# Nanobody variants against ribosomal protein uL11c

This site on the large ribosomal subunit protein uL11c asks a binder to cover nonpolar side chains while accommodating the charged and amide groups among them. It spans helices and loops, and any polar group that loses its water on binding needs a new partner.

Target sequence: MGKKVLAVVKLALPAGKATPAPPVGPALGQYGVNLVMFTKEYNAKTADQIGLIIPAQITIYEDKSYSFILKTPPASVLLKRAAQIEKGSNNGTIVASITQEQLQQIALTKLPDLNTKDVKKAMSIISGTAANMGIQIL

Starting nanobody (VHH): QLQLVESGGGLVQAGGSMRLSCAASQNTFLYAMGWHRQAPGKQRELVAKIGIIFIRYADSVKGRFTISRDNTKNTVYLQMNSLKVEDTAVYYCAAHAIFQDRSYWGQGTQVTVSS

Structure prediction before any mutation:
Amino acid sequence: MGKKVLAVVKLALPAGKATPAPPVGPALGQYGVNLVMFTKEYNAKTADQIGLIIPAQITIYEDKSYSFILKTPPASVLLKRAAQIEKGSNNGTIVASITQEQLQQIALTKLPDLNTKDVKKAMSIISGTAANMGIQIL
Amino acid sequence: QLQLVESGGGLVQAGGSMRLSCAASQNTFLYAMGWHRQAPGKQRELVAKIGIIFIRYADSVKGRFTISRDNTKNTVYLQMNSLKVEDTAVYYCAAHAIFQDRSYWGQGTQVTVSS
Repeated sequence: MGKKVLAVVKLALPAGKATPAPPVGPALGQYGVNLVMFTKEYNAKTADQIGLIIPAQITIYEDKSYSFILKTPPASVLLKRAAQIEKGSNNGTIVASITQEQLQQIALTKLPDLNTKDVKKAMSIISGTAANMGIQIL
Repeated sequence: QLQLVESGGGLVQAGGSMRLSCAASQNTFLYAMGWHRQAPGKQRELVAKIGIIFIRYADSVKGRFTISRDNTKNTVYLQMNSLKVEDTAVYYCAAHAIFQDRSYWGQGTQVTVSS
């Protein structure tokens, strides 16, 4: 018999650099969660991703314990990293490119977070995001 | 599957320098890359790790070893200076998928430092 879930909280936090300050404090503090322990665990699990914003989904139980899982960054963030740009385009002009290999790697990374298990469909979804940002697939 | 192939090992005198290379079969932009080593009779230990924006070194090699990566060549390097006999080990390249719990390892390259 699992513990009864009190709340599910979603936070986008800087990998390896989370602190008890907002947004962590206001979001989790109301449930009595140990903020220092959470940030320590989060930072340990995201130490290899420093430089990215890594979403966490935190499940809080009636006994004030918690668990969390890490999500992947939005496709737009991964695409900007692959293309080595800080900003995409909002007018359809081509500002950067990535390879089919990089597209496939992003799609495989995102697959657990998408509503499909089909790699080809995942690649199509990511390709659409790339096009909207002005990132060409070579 | 990601393939890693180390090269550059061999015999070197103490105080000398050596550069190891690790060629990857695909782009590593979603991996933290690193070097580990295993001396005879010892457990494998981390030597250096390069993530997206940070680099970490074992205390025993700080100031002597430098890790770098060239993503255009899918290659990671370990520059080893001021080598000591205790640096003798098999050196393994490793790739850790940043967003998955999966690691890949090379076959290793022998580094032997003679006094």

Numbering is sequential along each chain and follows no antibody scheme. At the start, the binder's CDR1 lies against the target's helices around A82 and Q105, and CDR2 meets the target loop from A47 to L52. CDR3 reaches from that loop across to target L78 and T109.

All structures and binding outcomes here come from prediction, and none has been measured. Each candidate carries substitutions in the binder and is ranked against the working design, the best variant up to that point.

Candidate 1. Once I98L is introduced, the nanobody is predicted to become a tighter binder. In CDR3, isoleucine rests against target Q49 and makes a backbone hydrogen bond with it. Leucine keeps both contacts and also reaches target D48, perhaps because its branch sits farther from the backbone. Binder N27 loses a backbone hydrogen bond to target E101. I98L is carried forward.

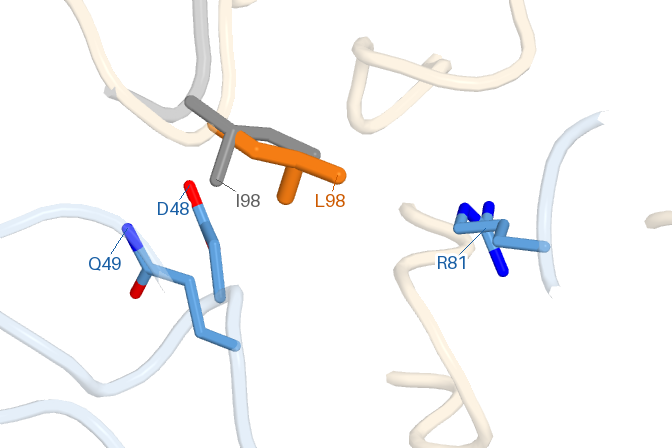
I98L beside target D48, Q49 and R81, with the old side chain gray, the new one orange and target residues blue. The close-ups each come from a single predicted structure, whose polar contacts are dashed; the text counts only contacts that most of the models share.

Candidate 2. The A32S variant, modelled in complex with the target, is seemingly no different as a binder. Both side chains at this CDR1 position lie against target D48, and the added hydroxyl finds no hydrogen bond on the target. Binder N27 regains its bond to target E101 without evident benefit. The working design keeps alanine.

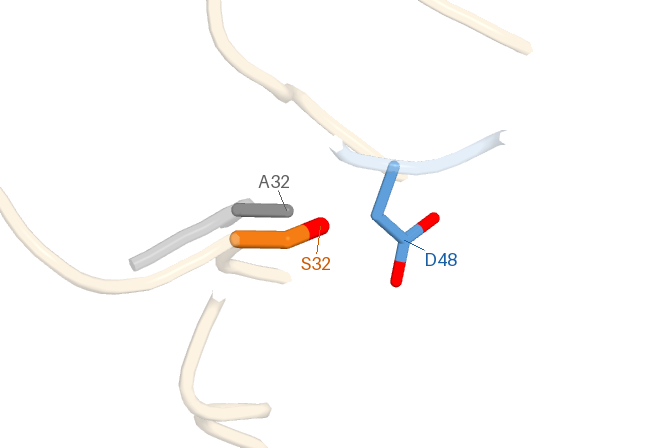
A32S beside target D48.

Candidate 3. For the F29Q variant, we'd expect binding to be far weaker than the working design's. In CDR1, F29 nestles against target R81, A82, Q102, Q105 and I106, with a backbone hydrogen bond to R81. With glutamine, the binder cannot be placed reliably. A flexible amide is probably a poor replacement for a ring covering this much helical surface. F29 stays.

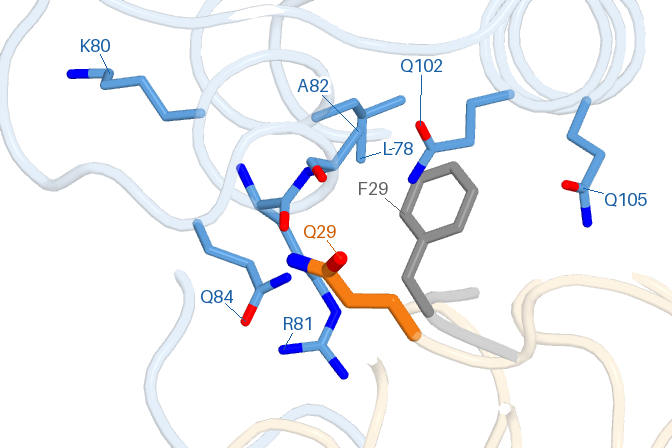
F29Q laid onto the earlier design's pose, near target R81, A82, Q102 and Q105.

Candidate 4. Q26R seems not to matter for predicted binding. Glutamine in CDR1 touches target E101, while arginine adds a salt bridge to it and a contact with target Q105. Binder K49 also settles against target D48. The new charge pair may only repay the cost of shedding water, and the substitution is not taken up.

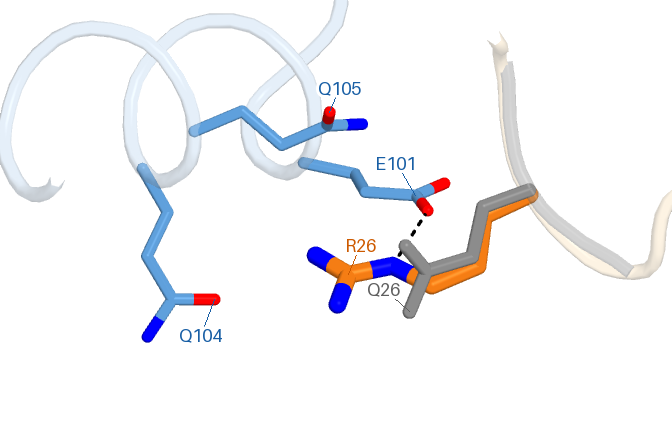
Q26R with target E101, Q104 and Q105.

Candidate 5. In silico, N27D+R56K should not appreciably alter affinity for the target. In CDR1, aspartate keeps the backbone hydrogen bond to target Q105, adds one to target E101, and hydrogen-bonds to target Q102, which asparagine simply rests against. Position 56 in CDR2 has no lasting target contact with either side chain. The extra bonds bring no apparent gain, and neither substitution is kept.

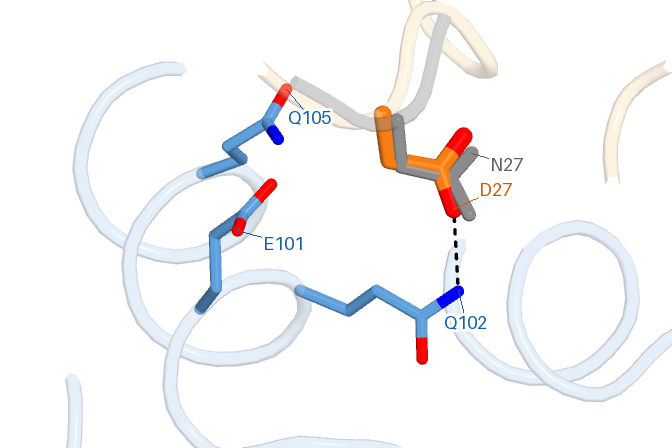
N27D with target E101, Q102 and Q105.

Candidate 6. Once L30W is introduced, the nanobody is predicted to become a much weaker binder. Leucine in CDR1 lies against target Q105, whereas the tryptophan variant has no dependable docked arrangement. Both residues are hydrophobic, so the likely difficulty is fitting a large, rigid indole against the helix. L30 stays.

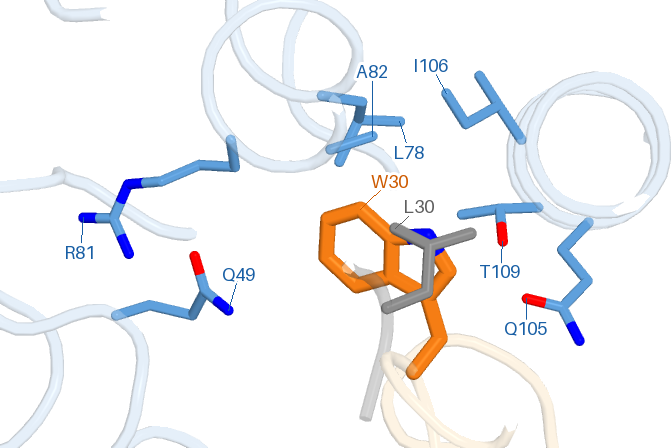
L30W among target L78, Q105, I106 and T109.

Candidate 7. The F29S variant, modelled with the target, is seemingly a far weaker binder. The model no longer settles on a trustworthy complex. Serine is small and polar, and presumably cannot span target A82 and I106 as the phenyl ring does. The working design is unchanged.

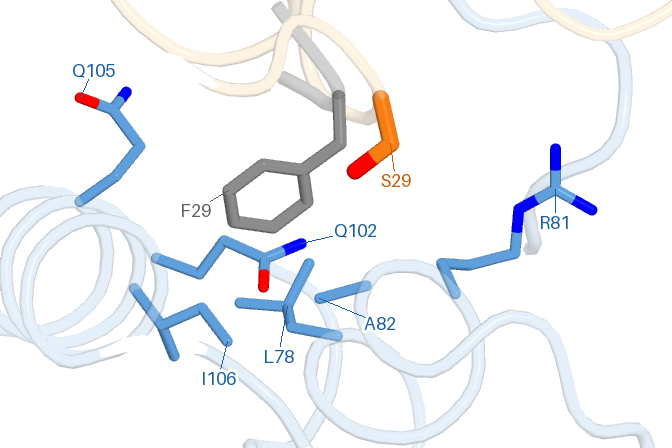
F29S with target R81, A82, Q102, Q105 and I106.

Candidate 8. For F29Y, we'd expect much weaker binding than the working design's. Tyrosine keeps the ring and adds only a hydroxyl, yet the binder's placement becomes uncertain. One reading is that the space phenylalanine occupies against the helices offers that hydroxyl neither room nor a partner. Phenylalanine is retained.

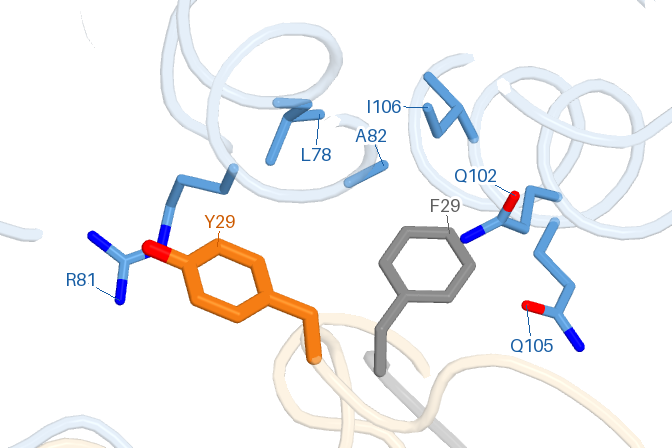
F29Y among target L78, A82, Q102 and I106.

Candidate 9. F29M seems to hurt predicted binding badly. Methionine touches target R81 and Q84, but gives up the ring's contacts with target A82, Q102, Q105 and I106 and the backbone bond to R81. Elsewhere, binder L30 gains target I106 and binder F99 loses target T72. Hydrophobicity without the ring's shape appears insufficient, and the substitution is dropped.

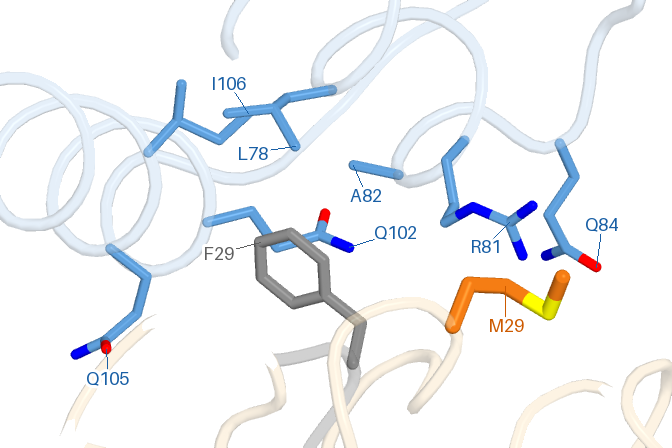
F29M with target R81, A82, Q84 and I106.

Candidate 10. In silico, F54S should raise affinity for the target. In the working design, this CDR2 phenylalanine has no consistent target contact. Serine hydrogen-bonds to the backbone of target A47, and binder I52 gains a backbone-to-backbone bond with target D48. Binder K49 also rests against D48, and binder N27 recovers its bond to target E101. Replacing an idle ring with a polar residue may let the two loops sit together better. F54S joins I98L in the working design.

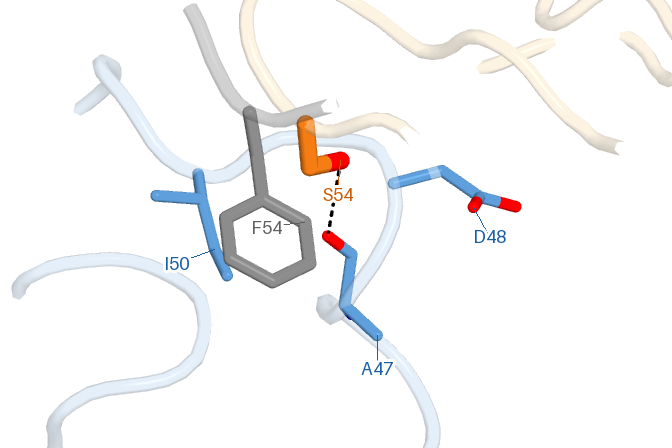
F54S beside target A47, D48 and I50.

Candidate 11. Once L30Q is introduced, the nanobody is expected to bind far more weakly. Leucine's contact with target Q105 gives way to a complex too uncertain to interpret. Glutamine is close to leucine in size, which suggests that nonpolar character matters here too. L30 is retained.

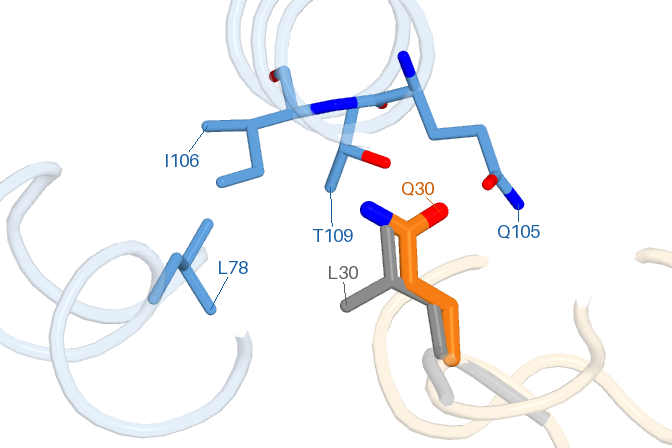
L30Q laid onto the earlier design's pose, near target L78, Q105, I106 and T109.

Candidate 12. The modelled F29I variant is seemingly a much weaker binder. Isoleucine still touches target R81 and A82, but loses target Q102, Q105 and I106 and the backbone bond to R81. Binder N27 also loses its bond to target E101. The shorter, branched side chain appears to reach only one of the two helical stretches. F29 stays.

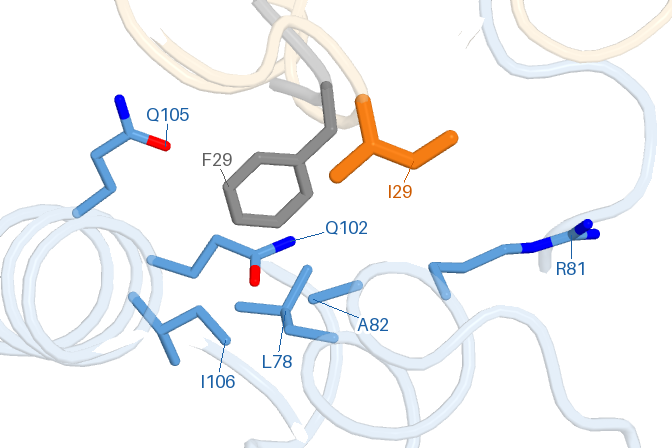
F29I with target R81, A82, Q102, Q105 and I106.

Candidate 13. For Q26R+S54R, we'd expect binding on par with the working design's. Binder R26 trades simple contact with target E101 for a salt bridge, while binder N27 loses its bond there. Binder R54 only grazes target A47 and I50 and lacks serine's hydrogen bond. These effects may cancel or may each be small. The pair is not adopted.

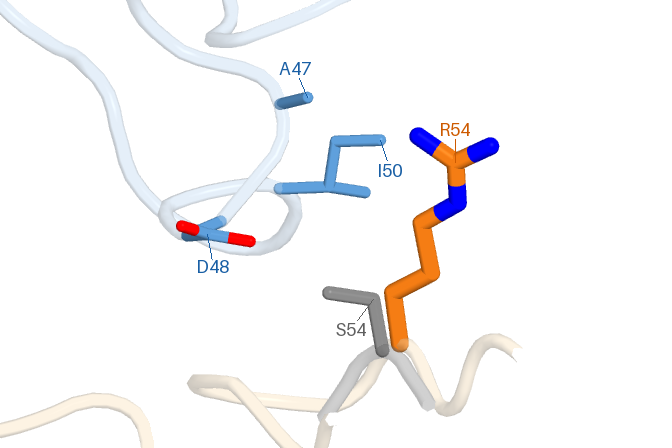
S54R beside target A47, D48 and I50.

Candidate 14. Q26R+I53E seems to help predicted binding. Arginine lies against target E101 much as glutamine does. In CDR2, isoleucine touches target I50, whereas glutamate touches target I50 and G51 and adds a backbone-to-backbone hydrogen bond with I50. Closer pairing of the loops is a plausible cause, though this candidate alone cannot separate the substitutions. Both are carried forward.

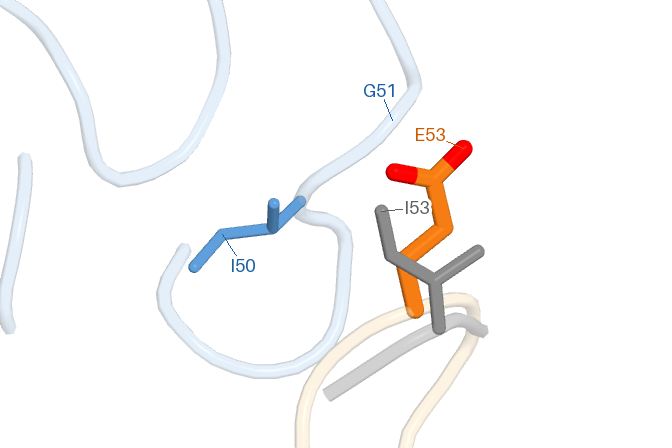
I53E beside target I50 and G51.

Candidate 15. In silico, L30S should sharply lower affinity. Serine hydrogen-bonds to target Q105 in place of leucine's packing. Binder N27 gains contact with target Q102, and binder Q100 bonds to the backbone of target L108. These additions apparently cannot make up for the missing nonpolar side chain, and leucine stays.

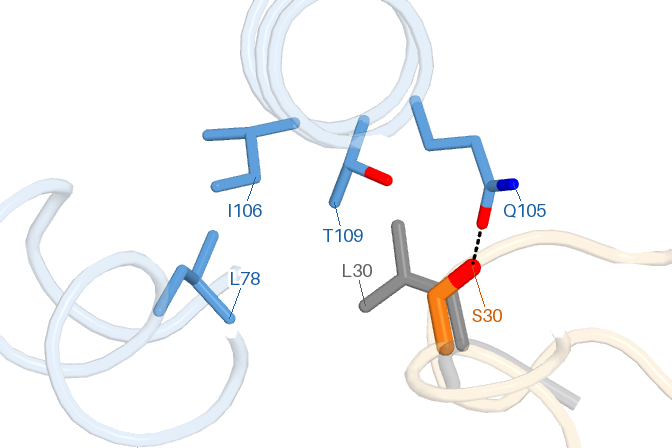
L30S with target L78, Q105, I106 and T109.

Candidate 16. Once S54R is introduced alone, the nanobody is predicted to bind neither more tightly nor more weakly. Arginine keeps serine's contact with target I50 but loses the hydrogen bond to target A47, while binder F29 gains packing against target R81. That bond therefore looks dispensable, and the benefit of F54S may owe more to removing phenylalanine. S54 is retained.

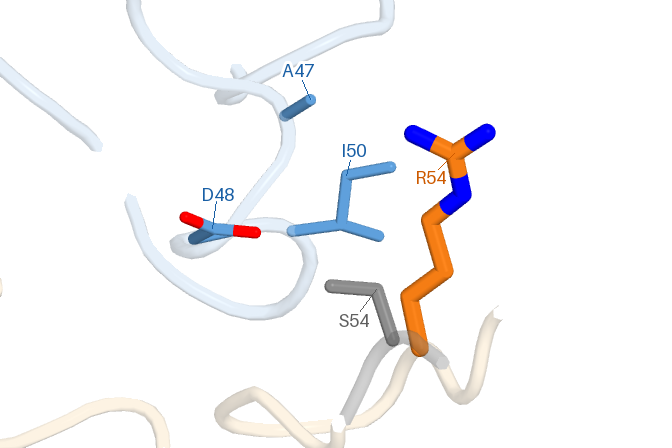
S54R with target A47, D48 and I50.

Candidate 17. The R26Q variant, modelled in the complex, is seemingly no different as a binder. Either residue rests against target E101. Because this reversion leaves binder E53 in place, it points to I53E as the source of the gain in candidate 14. The working design keeps R26.

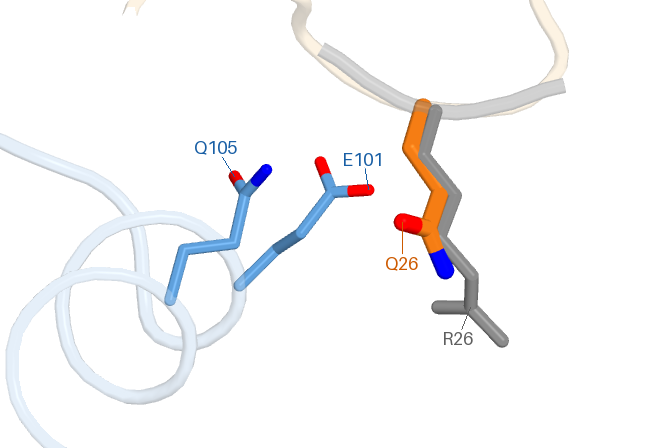
R26Q beside target E101 and Q105.

Candidate 18. For G51Y+R56S, we'd expect binding far weaker than the working design's. In CDR2, binder G51 only brushes target D48, and binder R56 has no persistent target contact. The variant yields no credible bound arrangement. Tyrosine may crowd the interface or disturb a loop shape that needs glycine, but neither substitution is tested alone. Both are dropped.

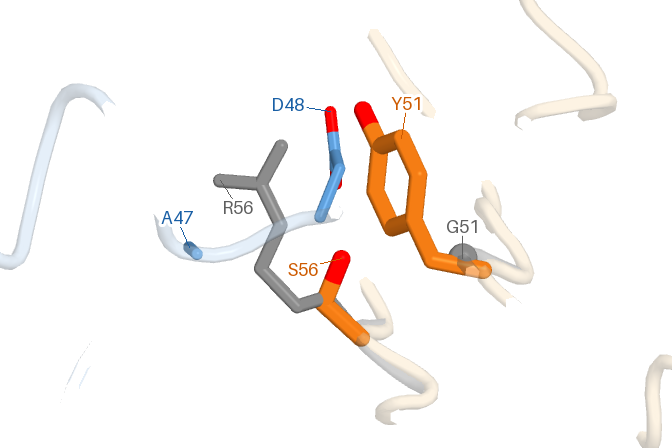
G51Y+R56S laid onto the earlier design's pose, near target A47 and D48.

The best design overall is candidate 14, which carries Q26R+I53E+F54S+I98L. Its predicted binding is far better than the starting design's, and its interface is modelled with moderate confidence.

Final sequence: QLQLVESGGGLVQAGGSMRLSCAASRNTFLYAMGWHRQAPGKQRELVAKIGIESIRYADSVKGRFTISRDNTKNTVYLQMNSLKVEDTAVYYCAAHALFQDRSYWGQGTQVTVSS

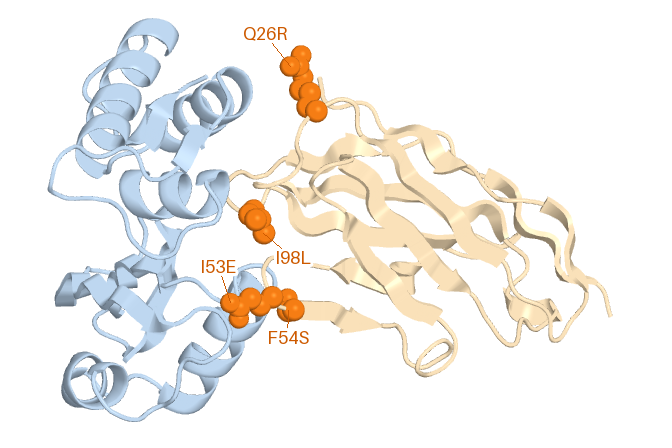
The whole final complex, with the target pale blue, the binder pale orange and side chains that differ from the start as orange spheres.

Against the target's helices, the predictions favor closely fitted nonpolar side chains: phenylalanine at binder position 29 and leucine at 30. Every replacement tried at either position is heavily penalized, even a conservative one. In CDR3, leucine is preferred to isoleucine at 98. Binder F99 covers a broad patch including target L52, P73, L78 and T109, and binder K49 forms a salt bridge with target D48, though neither is tested by substitution.

Along the target loop, the predictions favor backbone pairing, with binder I52 bonded to target D48 and binder E53 to target I50. This goes with glutamate at binder position 53 and a polar residue at 54, where serine and arginine serve about equally. The alternatives tried at binder positions 26, 27 and 32 make little difference, even when they add a salt bridge or hydrogen bonds. The changes to avoid, on these predictions, are replacing binder F29 or L30, putting phenylalanine at 54, and combining G51Y with R56S.